# A nanobody against the type III secretion chaperone SycN

Target, SycN from Gammaproteobacteria: MDWRNNVITELGEGMGIRGLDFGDTGVVCFQIEGAGSLYMEQKEDGILMYLVREMDSFNSLPILERALAECHYKKSFPYPLQVGVQENQLFICLFIHDVDFNRPSVESAMQFLMNKVDELKL

Starting nanobody, numbered sequentially along its chain: EVQLVESGGGLVQAGGSLRLSCAASGFTVSSRAMDWYRQAPGKQRVVVASITKDGIIFYSNSVKGRFTISRDNAKNTVYLQMNSLKPEDTAVYYCAAPYGSDDYYSGGRYWGQGTQVTVSS

Modelled complex:
Amino acid sequence: MDWRNNVITELGEGMGIRGLDFGDTGVVCFQIEGAGSLYMEQKEDGILMYLVREMDSFNSLPILERALAECHYKKSFPYPLQVGVQENQLFICLFIHDVDFNRPSVESAMQFLMNKVDELKL
Amino acid sequence: EVQLVESGGGLVQAGGSLRLSCAASGFTVSSRAMDWYRQAPGKQRVVVASITKDGIIFYSNSVKGRFTISRDNAKNTVYLQMNSLKPEDTAVYYCAAPYGSDDYYSGGRYWGQGTQVTVSS
Repeated sequence: MDWRNNVITELGEGMGIRGLDFGDTGVVCFQIEGAGSLYMEQKEDGILMYLVREMDSFNSLPILERALAECHYKKSFPYPLQVGVQENQLFICLFIHDVDFNRPSVESAMQFLMNKVDELKL
Repeated sequence: EVQLVESGGGLVQAGGSLRLSCAASGFTVSSRAMDWYRQAPGKQRVVVASITKDGIIFYSNSVKGRFTISRDNAKNTVYLQMNSLKPEDTAVYYCAAPYGSDDYYSGGRYWGQGTQVTVSS
């Protein structure tokens, strides 16, 4: 039995979404108005949470530079951030270990990522 | 009194598009989650798309990339834009909202009457 599904179901119900779980793919995806797509992906010892946002390829270098600045350890507390670019998409990733995987922590991590994307002023 | 009224269903050929509307009264569509469900013949009613009051949107895997949920707060209306329709999308589509804006744990929902969507090959 995957207790992680119970956490995700509870998260969804708190937002008004019924029946949310990781399913067969092990991935939950949300679209966030104004921010992009947010994914939660099961891994061996926790959950990888990442936000994906389209970039204008014309402006990708300045955006990446700003994103890297947000990965500074004093700005990425309490989660270390990883940033990457692939096919004109910006990825901002964090990891939630199983010992910290609960509804309040997931909600905080989601808000943290959404705030980081807003700070990039795309 | 809360009411949800769906419209926009009909018969369409595979590959076509339809836009469903859900006009709400008795509450503001921005004040709580809004859902689209569908029920195919002989099947259980299942969620296909949701939008929360904070703008978080979920799609089932079967419709992701083809369907778009949105809302117009000025018209108090929620939409489902359905593109690249397939015969398996044939169903009665229902708009739904939870009873309250702050407590979704009861699990109860208001439902519209439904609108039939039929996709022919």

All structures and outcomes here are computed predictions, not laboratory measurements.

## The CDR2 contact surface

Q: Binder Thr52 rests against target Met15 and Ile17. Does valine in place of Thr52 leave binding unchanged?

A: No, predicted binding drops sharply, and the starting design remains the parent. The candidate cannot be placed reliably on the target. Since valine is close to threonine in size, the missing hydroxyl may be responsible.

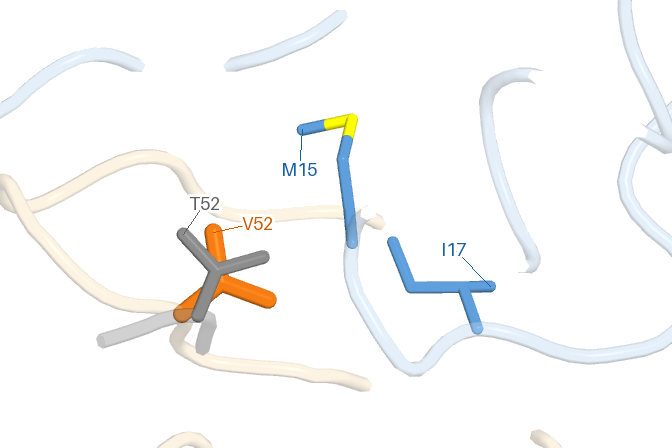
Valine (orange) in place of Thr52 (gray), with target Met15 and Ile17 (blue). Only one of the repeated predictions is pictured each time, with dashes for its possible hydrogen bonds; the description keeps to bonds found in a majority of the models.

Q: Binder Gly55 forms a backbone-to-backbone hydrogen bond with target Glu33. Does serine in place of Gly55 weaken binding?

A: Yes, it is predicted to weaken it greatly, so the mutation is dropped. No dependable binding arrangement emerges. Glycine adopts backbone angles that strain other residues, and this part of CDR2 may need them.

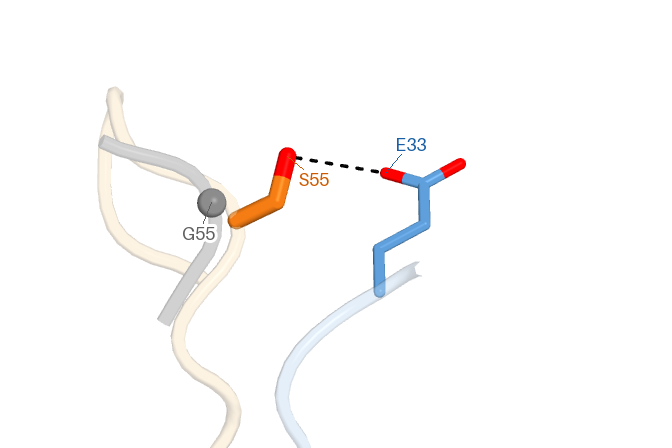
Serine in place of Gly55, with target Glu33.

Q: Binder Phe58 lies against target Ile17, Leu20 and Phe30. Does tyrosine in place of Phe58 make the nanobody a weaker binder?

A: No, a stronger one by prediction, and this candidate becomes the parent. Tyrosine keeps the same hydrophobic partners, while binder Tyr104 loses touch with target Met15 and Gly16. These contacts do not explain the gain.

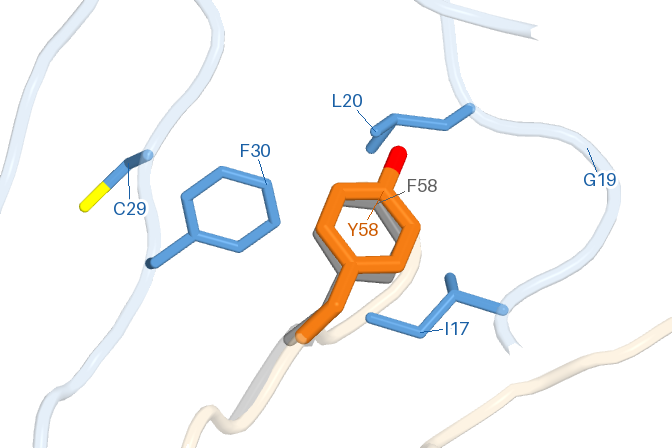
Tyrosine in place of Phe58, with target Ile17, Leu20 and Phe30.

## The CDR3 loop

Q: Binder Pro98 has no consistent contact with the target. Does leucine in place of Pro98 leave binding unchanged?

A: No, computed binding goes up, and the mutation joins Tyr58 in the parent. Leucine only grazes target Gly16, and contacts disappear between binder Ile57 and target Glu33 and between binder Tyr59 and target Gln31. The benefit may be indirect, perhaps from releasing proline's constraint on the loop.

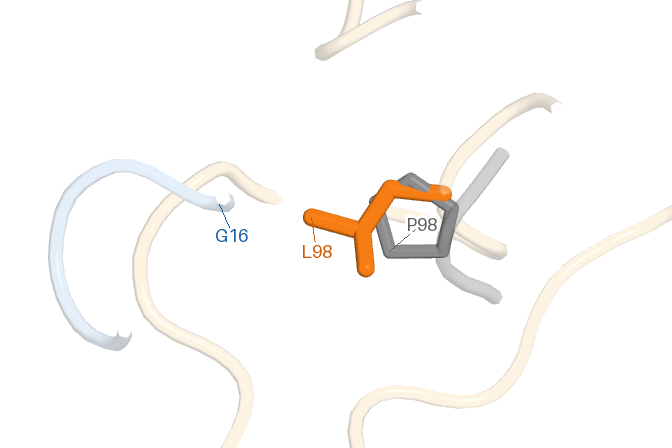
Leucine in place of Pro98, with target Gly16.

Q: The backbone of binder Gly107 hydrogen-bonds to target Arg18. Does aspartate in place of Gly107 weaken binding?

A: No, modelled binding looks about the same, and the parent keeps glycine. Aspartate forms a salt bridge with Arg18, which may simply trade one polar interaction for another of similar worth.

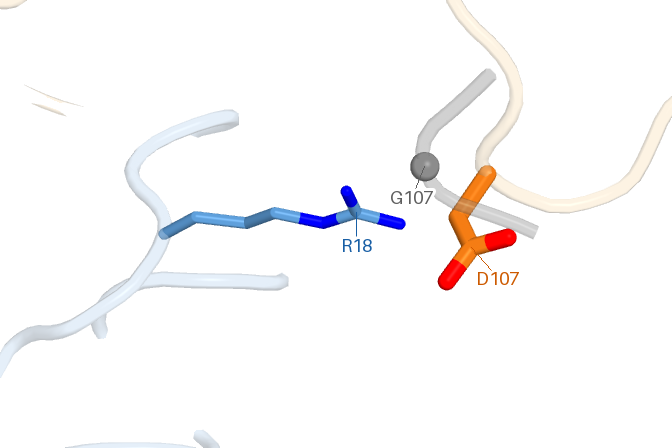
Aspartate in place of Gly107, with target Arg18.

## Around target Phe30

Q: Binder Tyr58 covers target Ile17, Leu20 and Phe30. Does isoleucine in place of Tyr58 make the nanobody a weaker binder?

A: Yes, much weaker in the prediction, so tyrosine stays. Isoleucine touches the same residues. Elsewhere, binder Ile56 gains contact with target Met15, and binder Lys64 loses target Cys29. The flat ring of phenylalanine or tyrosine probably fits this patch better than a smaller, branched side chain.

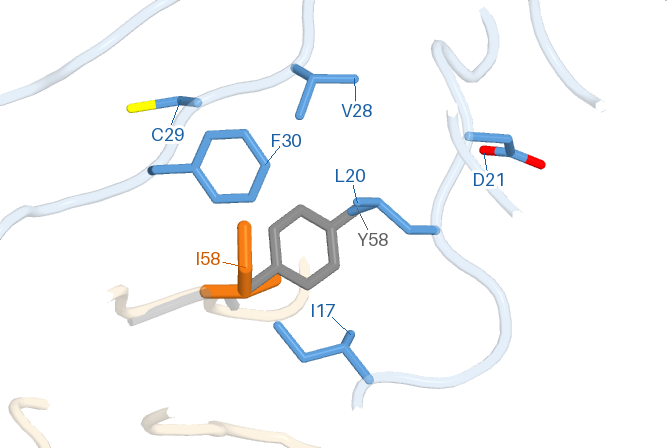
Isoleucine in place of Tyr58, with target Ile17, Leu20, Cys29 and Phe30.

Q: Binder Ile56 sits against target Phe30 and Ile32. Does tryptophan in place of Ile56 leave binding unchanged?

A: No, predicted binding rises greatly, and this candidate is the new parent. Tryptophan keeps those partners and also reaches target Met15, Leu38, Met110 and Met114. Its broad ring system appears to fill a hydrophobic pocket between the target's strands and helices.

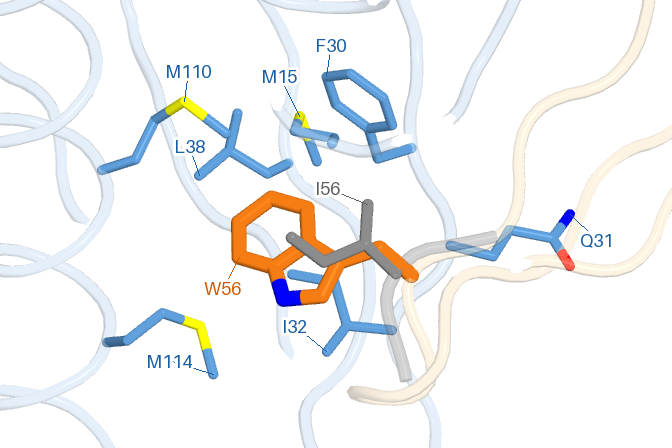
Tryptophan in place of Ile56, with target Met15, Phe30, Ile32, Leu38, Met110 and Met114.

## Along target Met15 to Arg18

Q: Binder Gly108 only brushes target Arg18. Does glutamate in place of Gly108 weaken binding?

A: No, computed binding is essentially unaffected, and the parent is retained. Glutamate also makes only glancing contact with Arg18, suggesting that a nearby opposite charge is not enough to help.

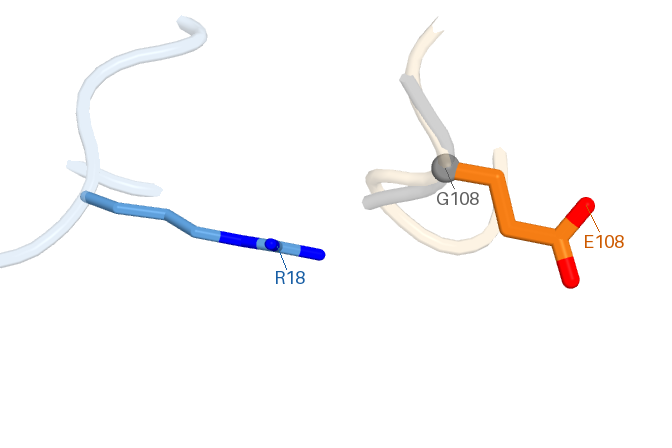
Glutamate in place of Gly108, with target Arg18.

Q: Binder Thr52 still contacts target Met15 and Ile17. Does phenylalanine in place of Thr52 make the nanobody a weaker binder?

A: Yes, it is expected to be far weaker, and threonine stays. The candidate has no reliable placement on the target. The ring may crowd the site, but the much smaller valine also fares badly, so this position probably needs threonine's hydroxyl as well as its compactness.

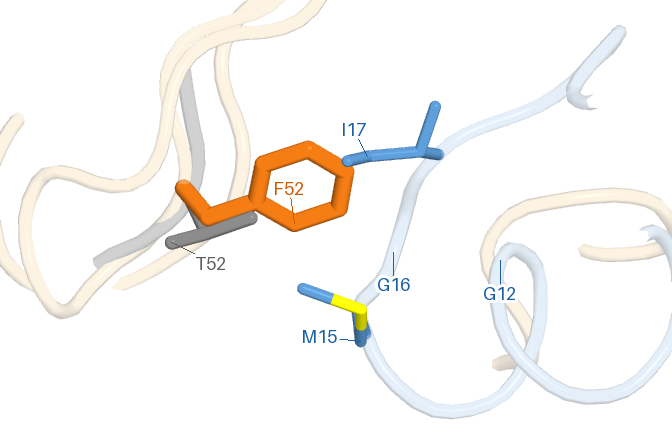
Phenylalanine in place of Thr52, overlaid on the earlier design's pose, with target Gly12, Met15, Gly16 and Ile17.

## Beside target Glu33 and Gly14

Q: Binder Ile51 makes marginal contact with target Glu33. Does lysine in place of Ile51 leave binding unchanged?

A: No, modelled binding falls steeply, and the mutation is discarded. Lysine forms a salt bridge with Glu33, but binder Arg71 loses its own bridge to that residue. Packing is also lost between binder Ala33 and target Gly16, and between binder Arg109 and target Arg18. Removing isoleucine may unsettle the binding surface more than the new charge pair can repay.

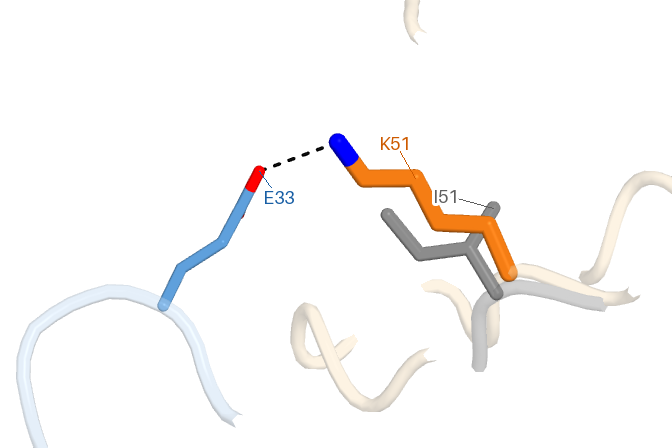
Lysine in place of Ile51, with target Glu33.

Q: Does tyrosine in place of Ile51, the binder residue that skims target Glu33, weaken binding?

A: Yes, it is predicted to, though less severely than lysine, and the parent stands. Tyrosine lies against Glu33 and hydrogen-bonds to it, while binder Arg109 again loses its packing with target Arg18. The added contacts apparently cannot replace isoleucine's structural contribution.

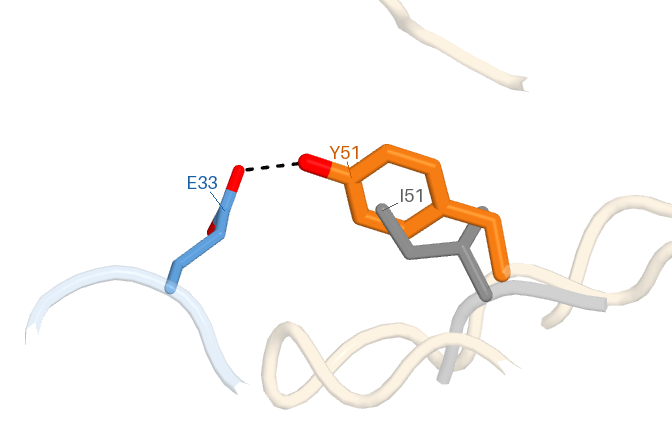
Tyrosine in place of Ile51, with target Glu33.

Q: Binder Tyr105 touches target Glu13, Gly14 and Arg103 in the starting design but has no lasting contact in the parent. Does aspartate in place of Tyr105 make the nanobody a weaker binder?

A: No, predicted binding is about the same, and tyrosine is kept. Aspartate finds no steady partner either, so this side chain probably contributes little in the parent.

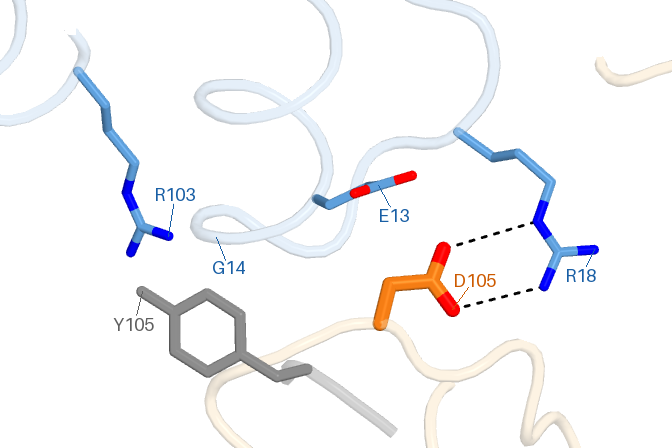
Aspartate in place of Tyr105, with target Glu13, Gly14, Arg18 and Arg103.

Q: Binder Ile51 lies just within reach of target Glu33. Does leucine in place of Ile51 leave binding unchanged?

A: No, computed binding goes far down, and isoleucine stays. Leucine touches Glu33 just as lightly, while binder Ile57 and Tyr59 regain contact with target Glu33 and Gln31, respectively. The contacts do not account for the loss. Lysine, tyrosine and leucine all lack isoleucine's branch next to the backbone, which may help hold CDR2 in shape.

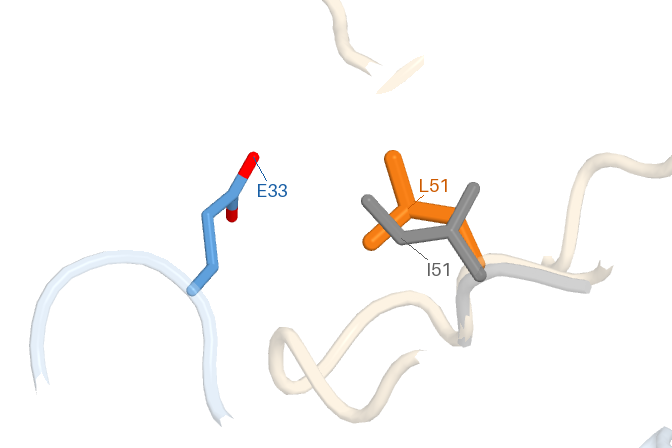
Leucine in place of Ile51, with target Glu33.

Q: Binder Tyr104 leans on target Gly14. Does aspartate in place of Tyr104 weaken binding?

A: No, binding looks largely unaffected in the prediction, and the parent carries on unchanged. Aspartate makes no consistent target contact, which suggests that the contact with Gly14 is dispensable.

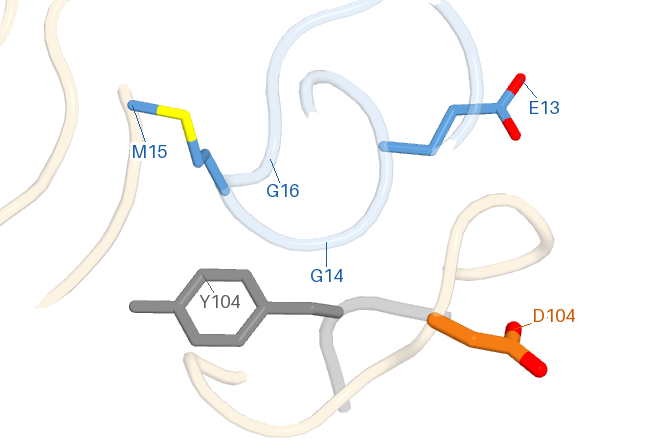
Aspartate in place of Tyr104, with target Glu13, Gly14, Met15 and Gly16.

## Between the target's strands and helices

Q: Binder Trp56 contacts target Met15, Phe30, Ile32, Leu38, Met110 and Met114. Does methionine in place of Trp56 make the nanobody a weaker binder?

A: Yes, far weaker as modelled, so tryptophan remains. Methionine loses Ile32 and Leu38 while keeping the other partners. Like isoleucine, it is hydrophobic but probably too small to span the pocket.

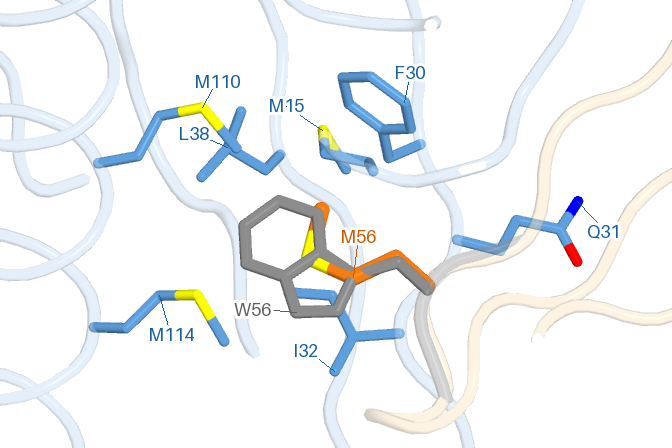
Methionine in place of Trp56, with target Met15, Phe30, Ile32, Leu38, Met110 and Met114.

## The whole interface

The best design carries tryptophan in place of Ile56, tyrosine in place of Phe58 and leucine in place of Pro98. It is predicted to bind far better than the starting nanobody, and its interface is modelled with confidence.

Final sequence: EVQLVESGGGLVQAGGSLRLSCAASGFTVSSRAMDWYRQAPGKQRVVVASITKDGWIYYSNSVKGRFTISRDNAKNTVYLQMNSLKPEDTAVYYCAALYGSDDYYSGGRYWGQGTQVTVSS

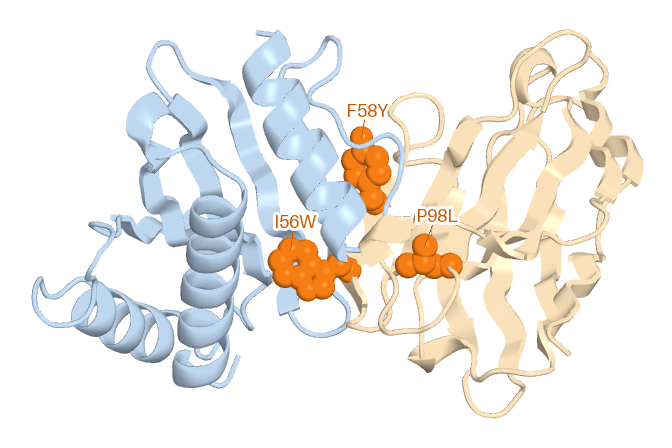
The final complex, with the target in pale blue, the binder in pale orange and the mutated side chains as orange spheres.

The predictions favor an interface carried by CDR2. Binder position 56 does best with tryptophan, which reaches target Phe30, Ile32, Leu38 and the neighboring methionines. Position 58 prefers an aromatic ring, tyrosine over phenylalanine, against target Ile17, Leu20 and Phe30. Alongside them, binder Gly55 and Ile57 pair their backbones with target Glu33 and Gln31, small, polar Thr52 meets target Met15 and Ile17, and binder Ile51 seems to provide support.

In CDR3, the predictions favor leucine over proline at position 98, while acidic residues at 104, 105, 107 or 108 make little difference. They argue against smaller, nonaromatic side chains at binder positions 56 and 58, and against replacing Ile51, Thr52 or Gly55, even with a closely similar residue.